Client: The target is a head-tail joining protein from Pandoraea: MPLDPSRFFEAFARHGLLDEAVVTLAGNVQPLEPVQVRFWQPDQPILGGKVIATSYGMEFQTADLPGLAKGAKVVIAGVTYTVARVPTKIDNGFFSHADLQK

The starting binder is this nanobody: QVQLVESGGGLVQAGGSLRLSCAASRRIDNLNKMAWFRQAPGKEREFVAKIYWSNGYTTYGDSVKGRFTISRDNAEYLVYLQMDSLKPEDTAVYYCAAVELDYSGGRITLKDYWGQGTQVTVSS

Folding the sequences together gives this model.
């Protein structure tokens, strides 16, 4: 599926619902310029609720973090996470998901 | 479908205070965060505040930092915006937003919900 401009504009228009991430790639000392991601935390099940996410994670435009790999450090909302495994590409590679661990 | 309903808007004098509330029409099982935005006529939407649902961490827009406080009631799926030291520049329609985690197409996805807005008018 080719890039969908409406998805790009939708992500941009929802700028305030995104989370700023400061990423330091694996093996590097200096962080990259901050990027906007969609961050999530593990679900806290409530009575009758389903667990969707068992770990922290983020969705980002693949082009914003092309070198992201296991072991990279990601700071979001003052908390440092480590990329747990190779990110997964989605939507024809326009977006990626990374699992994060504290 | 989840609907968000804002309340508590109104007319207030500069220097005064107002508290907005936002309620979901039903339980949001996998709530990730909730937020407040505002939009004055002829201006772009402005981020006001957000709260991460699982741990209560908050962030604020620069123009409201120190004057506004976002808070939540986890059990009732309510979020509040306490607005103190109000200025005429705070006049706007205030919108509540929520981000829910969902599972669709074999992966985690995020759904955004928006309220209809509540008017806040600060007179000088």
């Amino acid at each position: 599926m080719p890039l969908d401009p409406s998805r790009f504009f939708e992500a941009f228009a929802r700028h305030g619902l995104l989370d700023e991430a400061v990423v330091t790639l694996a093996g590097n000392v200096q962080p990259l310029e901050p990027v906007q991601v969609r961050f999530w935390q593990p679900d806290q099940p409530i009575l009758g609720g389903k667990v969707i996410a068992t770990s922290y994670g983020m969705e980002f435009q693949t082009a914003d973090l092309p070198g992201l790999a296991k072991g990279a450090k990601v700071v979001i909302a003052g908390v440092t996470y480590t990329v747990a495994r190779v990110p997964t590409k989605i939507d024809n590679g326009f977006f990626s998901h990374a699992d994060l661990q504290k | 479908q989840v609907q968000l309903v804002e309340s508590g808007g109104g007319l207030v004098q500069a220097g005064g205070s107002l508290r907005l509330s936002c309620a979901a029409s039903r339980r949001i099982d996998n709530l990730n965060k909730m937020a407040w935005f505002r939009q004055a006529p002829g201006k772009e939407r402005e981020f006001v505040a957000k709260i991460y649902w699982s741990n209560g961490y908050t962030t604020y827009g620069d123009s409201v930092k120190g004057r506004f406080t976002i808070s939540r009631d986890n059990a009732e799926y309510l979020v509040y915006l306490q607005m103190d030291s109000l200025k005429p520049e705070d006049t706007a329609v205030y919108y509540c937003a929520a981000v829910e985690l969902d599972y669709s197409g074999g992966r985690i996805t995020l759904k955004d919900y928006w309220g209809q807005g509540t008017q806040v008018t600060v007179s000088s």

Consultant: All structures and binding effects here are computed, not measured.

Client: The first mutant changes binder Arg107 to Tyr and Leu110 to Gln. The arginine touches target Ile90 and pairs with Asp91; the leucine rests on target Arg38 and Trp40. Which is predicted to bind more tightly, mutant or original?

Consultant: The original, by far, so it is the current lead. The mutant cannot be placed reliably. Losing either the salt bridge or the leucine's packing could be responsible.

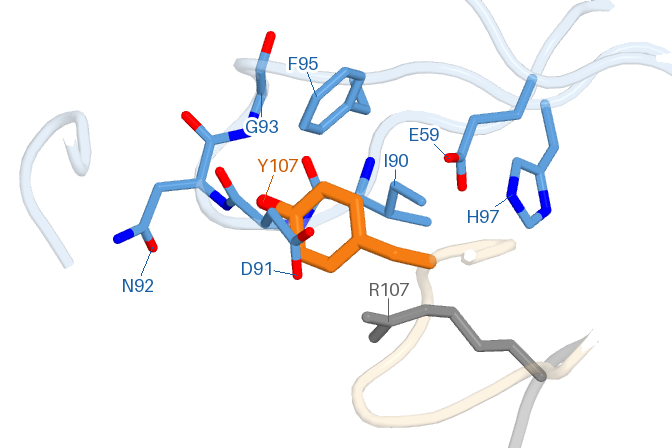
Arg107 to Tyr, overlaid on the earlier pose near target Ile90 and Asp91, with the old side chain gray, the new orange and target residues blue. Each close-up shows one of several predicted models, with close polar atoms joined by dashes; the text follows the consensus of the predictions, so the two can differ.

Client: Binder Ile108 lies against target Trp40 and Ala53. True or false: Ile108 to Tyr weakens predicted binding.

Consultant: True. The ring keeps both contacts and adds target Ile52, but binder Asn30 loses its hydrogen bonds and Arg27 leaves target Ile46. Fitting the larger ring may cost contacts elsewhere.

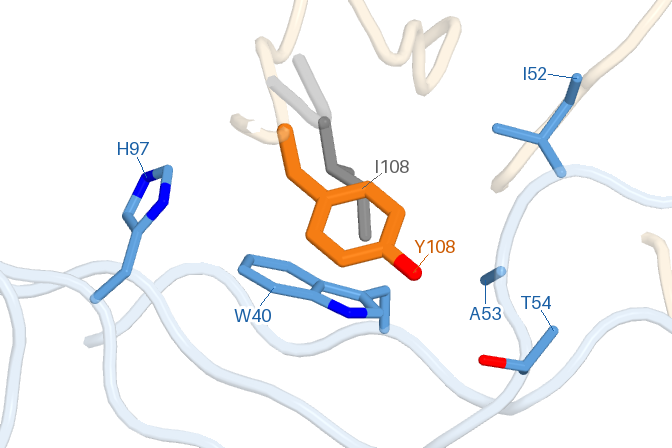
Ile108 to Tyr, beside target Trp40, Ile52 and Ala53.

Client: Binder Asn32 hydrogen-bonds to the backbone of target Phe39, and Tyr57 touches target Ala77. What is the net effect of Asn32 to Tyr with Tyr57 to Trp?

Consultant: A large predicted loss, with no dependable pose. Both side chains grow, so crowding is plausible at either site.

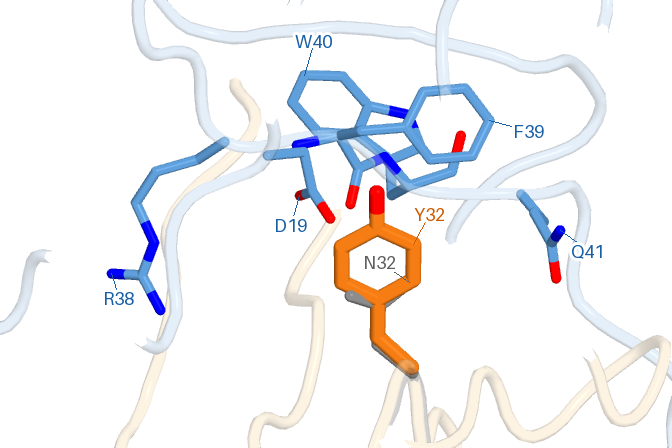
Asn32 to Tyr, overlaid on the earlier pose near target Phe39, Trp40 and Gln41.

Client: Take binder Leu110 to Ser alone, replacing the leucine on target Arg38 and Trp40. Does this or the current lead bind better?

Consultant: The current lead, by a wide predicted margin. The mutant's placement is uncertain. Serine probably offers too little here, having neither leucine's nonpolar surface nor a charge to attract the arginine.

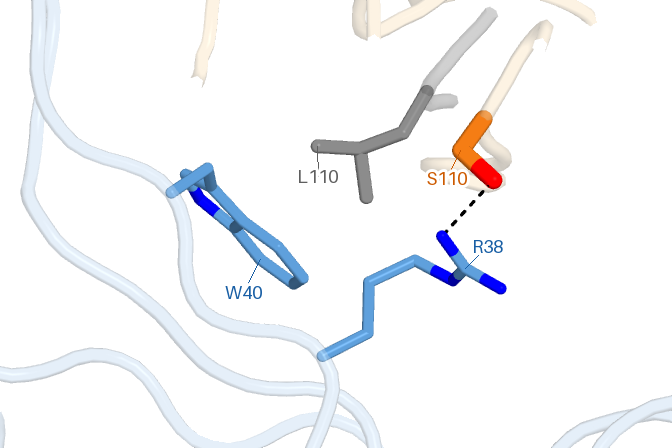
Leu110 to Ser, beside target Arg38 and Trp40.

Client: Binder Tyr52 hydrogen-bonds to target Asp19 and touches Phe39, while binder Tyr103 meets target Ile52. Is it true that Tyr52 to Arg with Tyr103 to Phe binds less tightly?

Consultant: Yes, predicted binding falls. Arginine might seem a natural partner for aspartate, but no trustworthy pose emerges, so the contacts cannot explain the loss.

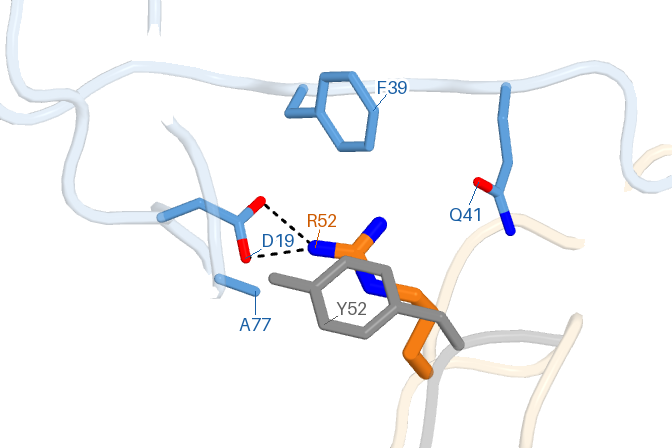
Tyr52 to Arg, near target Asp19 and Phe39.

Client: Binder Asp112 forms salt bridges with target Arg14 and Arg38 and touches Leu17. What does Asp112 to Ile do overall?

Consultant: It sharply reduces predicted binding and leaves the pose unresolved. A hydrocarbon side chain probably leaves those two arginines without a compensating charge from the binder.

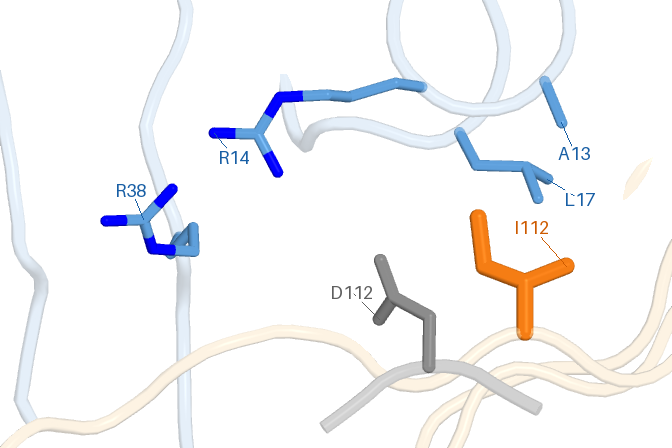
Asp112 to Ile, near target Arg14, Leu17 and Arg38.

Client: Binder Leu110 to Asp with Asp112 to Arg replaces two residues that contact target Arg38. Which is tighter, this mutant or the current lead?

Consultant: The current lead is predicted to be. No reliable contacts emerge, though the new Arg112 may be repelled by the target's arginines, masking whatever Asp110 offers.

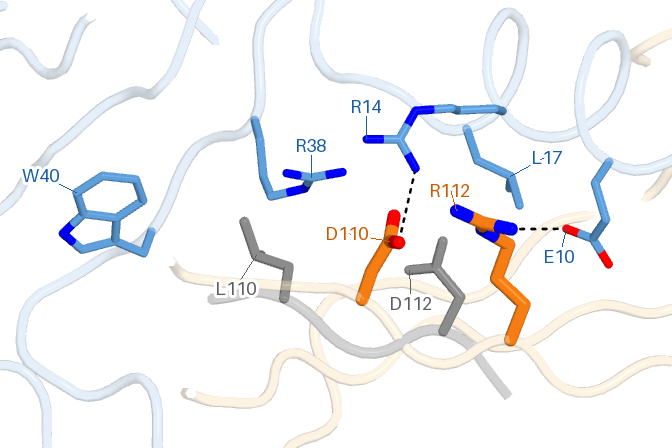
Leu110 to Asp and Asp112 to Arg, near target Arg14, Arg38 and Trp40.

Client: Binder Asn32 to Gln lengthens the amide that bonds to the backbone of target Phe39. True or false: binding weakens.

Consultant: False; it is predicted to strengthen, and the mutation joins the current lead. Gln32 lies against target Trp40 and bonds to the backbone of Gln41. The extra methylene seems to provide useful reach, outweighing contacts lost by binder Arg27 and Asn30.

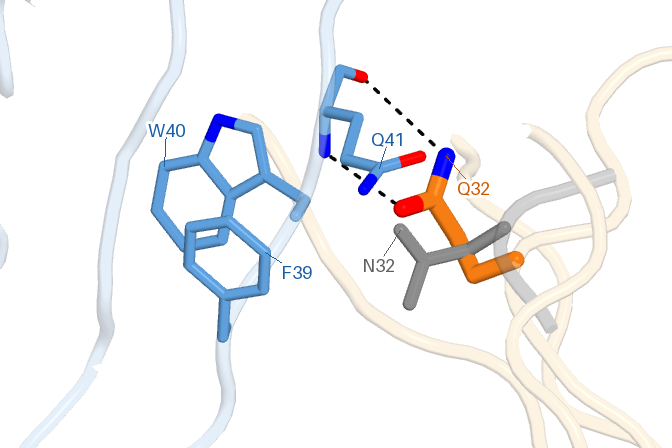
Asn32 to Gln, beside target Phe39, Trp40 and Gln41.

Client: Binder Lys50 bonds to the backbone of target Leu18 and pairs with Asp19; binder Ser54 hydrogen-bonds to target Gln41. What is the net effect of Lys50 to Asn with Ser54 to Thr?

Consultant: Essentially none on predicted binding, so neither is kept. Thr54 preserves the hydrogen bond, while Asn50 finds no lasting partner. Contacts gained by binder Asn30 and Lys33 may offset the missing salt bridge.

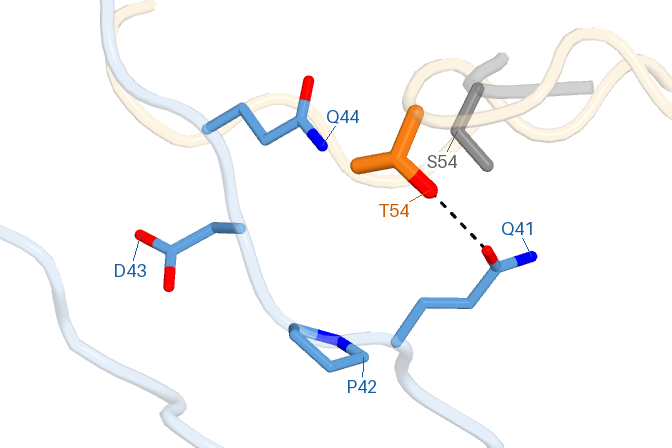
Ser54 to Thr, near target Gln41 and Asp43.

Client: Now binder Lys50 to Tyr replaces that same lysine, and Leu101 to Phe replaces a leucine on target Trp40 and Ile52. Which binds better, mutant or current lead?

Consultant: The predictions strongly favor the current lead. The mutant has no convincing pose; one or both rings may be too bulky.

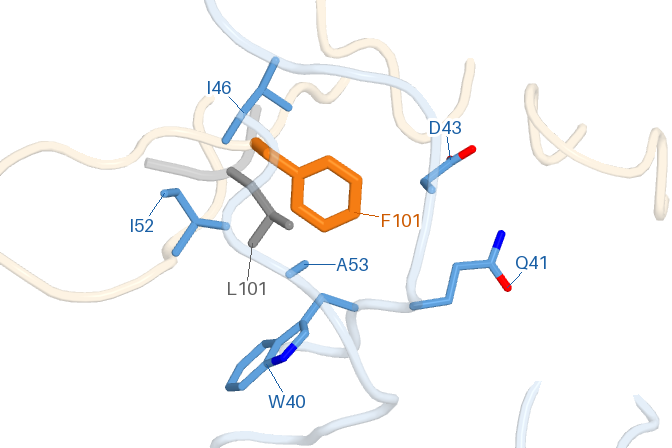
Leu101 to Phe, near target Trp40 and Ile52.

Client: Binder Ile108 still touches target Trp40 and Ala53, and Leu110 touches target Arg38 and Trp40. True or false: Ile108 to Tyr with Leu110 to Asp binds less tightly.

Consultant: False; predicted binding improves, and both enter the current lead. Tyr108 contacts target Trp40, Ile52, Ala53 and His97, and its backbone hydrogen-bonds to Arg38. Asp110 forms a salt bridge with that arginine, while binder Asp112 loses its own.

Tyr108 alone was unfavorable earlier, so the new charge pair may help seat the ring. However, Gln32 is now present too, and Asp110 never appears alone, so the credit cannot be divided.

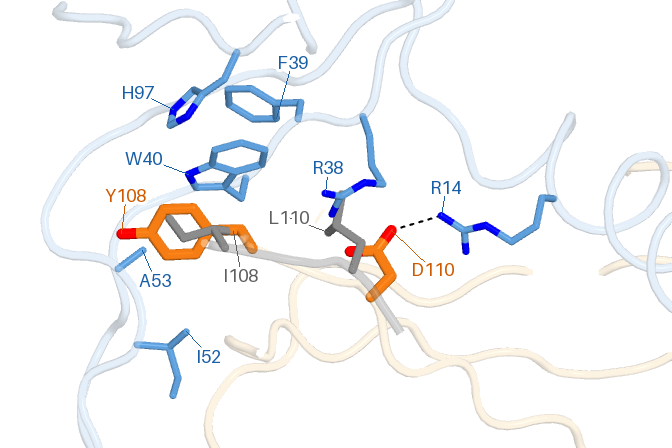
Ile108 to Tyr and Leu110 to Asp, among target Arg38, Trp40, Ile52 and His97.

Client: Binder Asp112 now only grazes target Leu17. What does Asp112 to Glu do to binding?

Consultant: There is no real predicted change, so aspartate stays. The longer acid pairs with target Arg14 and rests on Leu17, but binder Asn30 loses its bond to target Asp43, perhaps cancelling the gain.

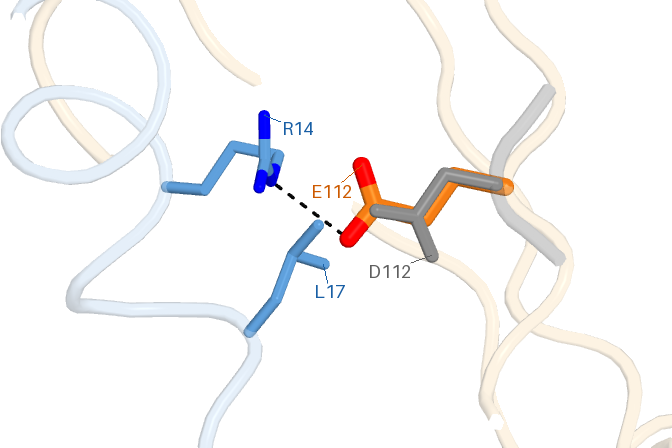
Asp112 to Glu, beside target Arg14 and Leu17.

Client: Binder Tyr52 bonds to target Asp19 and now touches Ala77; binder Ala97 just brushes target Leu17. Compare Tyr52 to Arg plus Ala97 to Val with the current lead: which is tighter?

Consultant: The current lead, as modelled. Arg52 pairs with target Asp19 and contacts Phe39 and Gln41, while Val97 still hardly reaches Leu17. But binder Gln32 loses both its contacts, and Tyr108 its backbone hydrogen bond. The new salt bridge apparently fails to repay those losses.

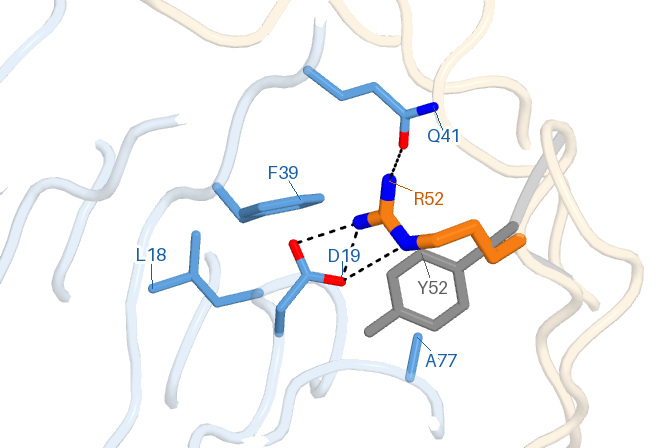
Tyr52 to Arg, among target Asp19, Phe39, Gln41 and Ala77.

Client: Binder Lys50 now bonds to the backbone of target Gly16 and Leu18, with Ala97 at the edge of target Leu17. Is it true that Lys50 to Tyr with Ala97 to Met weakens binding?

Consultant: Yes, the predicted loss is large, and no clear pose remains. Added bulk near this stretch of backbone is a possible cause.

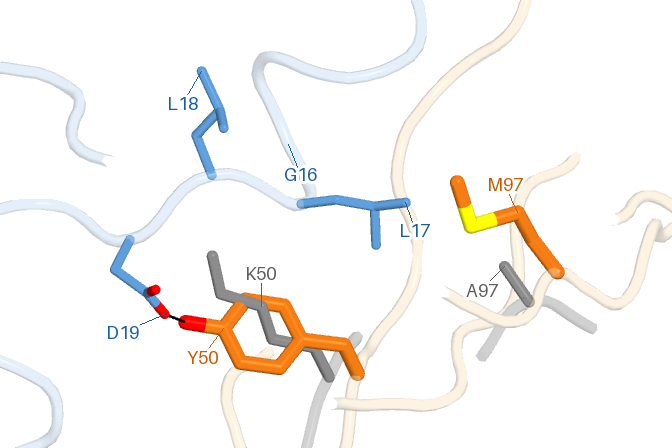
Lys50 to Tyr and Ala97 to Met, near target Gly16, Leu17 and Leu18.

Client: What is the net effect of binder Lys50 to Trp alone, replacing the lysine that makes those backbone bonds?

Consultant: A large loss in computed binding. Trp50 lies against target Leu17 and Asp19, but the binder shifts, and its Asn30 trades its contacts for target Gln44 and Pro45. Since the mutant carrying Asn50 was tolerated, bulk is a likelier cause than lost charge.

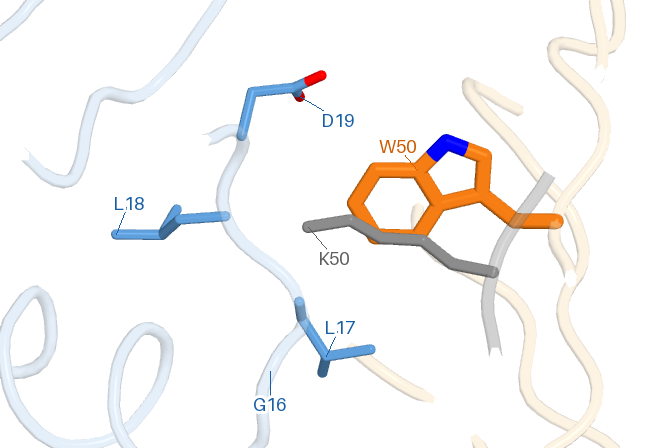
Lys50 to Trp, beside target Gly16, Leu17, Leu18 and Asp19.

Client: Binder Lys33 bonds to the backbone of target Leu17 and pairs with Asp19; binder Thr109 scarcely meets target Arg38. Which binds better, Lys33 to Ser with Thr109 to Glu, or the current lead?

Consultant: The current lead is expected to be far tighter. The mutant's position is uncertain. Serine is probably too short to replace the lysine's bonds, although the glutamate may also contribute.

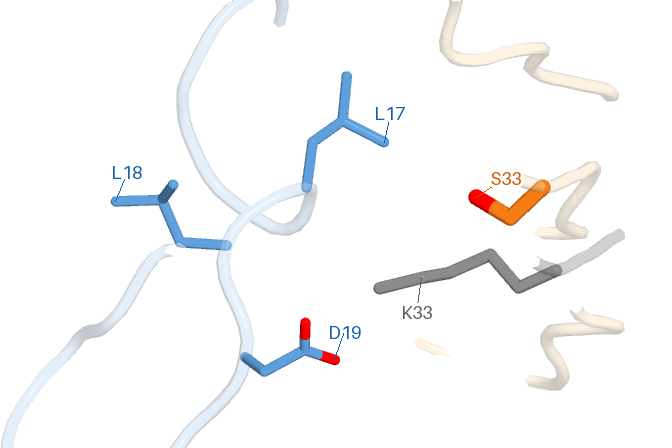
Lys33 to Ser, near target Leu17, Leu18 and Asp19.

Client: Which design is best overall?

Consultant: The one carrying Asn32 to Gln, Ile108 to Tyr and Leu110 to Asp. Its predicted binding is far better than the original's, with moderate confidence in the interface. Its sequence is: QVQLVESGGGLVQAGGSLRLSCAASRRIDNLQKMAWFRQAPGKEREFVAKIYWSNGYTTYGDSVKGRFTISRDNAEYLVYLQMDSLKPEDTAVYYCAAVELDYSGGRYTDKDYWGQGTQVTVSS

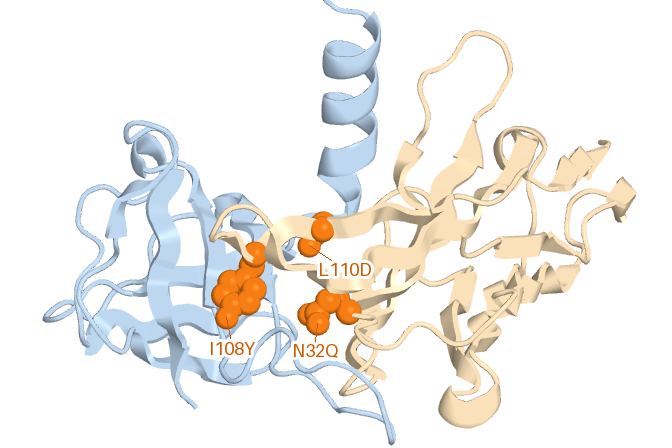
The whole complex, with the target pale blue, the binder pale orange and the mutated side chains as orange spheres.

Client: So what does this target want from a binder?

Consultant: The predictions favor covering target Trp40 with binder Gln32, Leu101 and Tyr108, the tyrosine accompanied by an acid at 110 facing target Arg38. They also favor keeping an acid at 112, where aspartate and glutamate look equivalent. Binder Arg107, paired with target Glu59 and Asp91, may matter too, though its role is not isolated.

Around target Gly16 and Leu17, the favored design keeps nonpolar binder Phe37, Phe47 and Val99, while its Lys33 and Tyr52 supply a positive charge and a hydrogen bond to target Asp19.

On the binder, the predictions disfavor large rings at 50, serine at 110 and isoleucine at 112, and both mutants with arginine at 52 fare worse. They favor judging mutations in combination, since a new contact can come at the expense of others across the interface.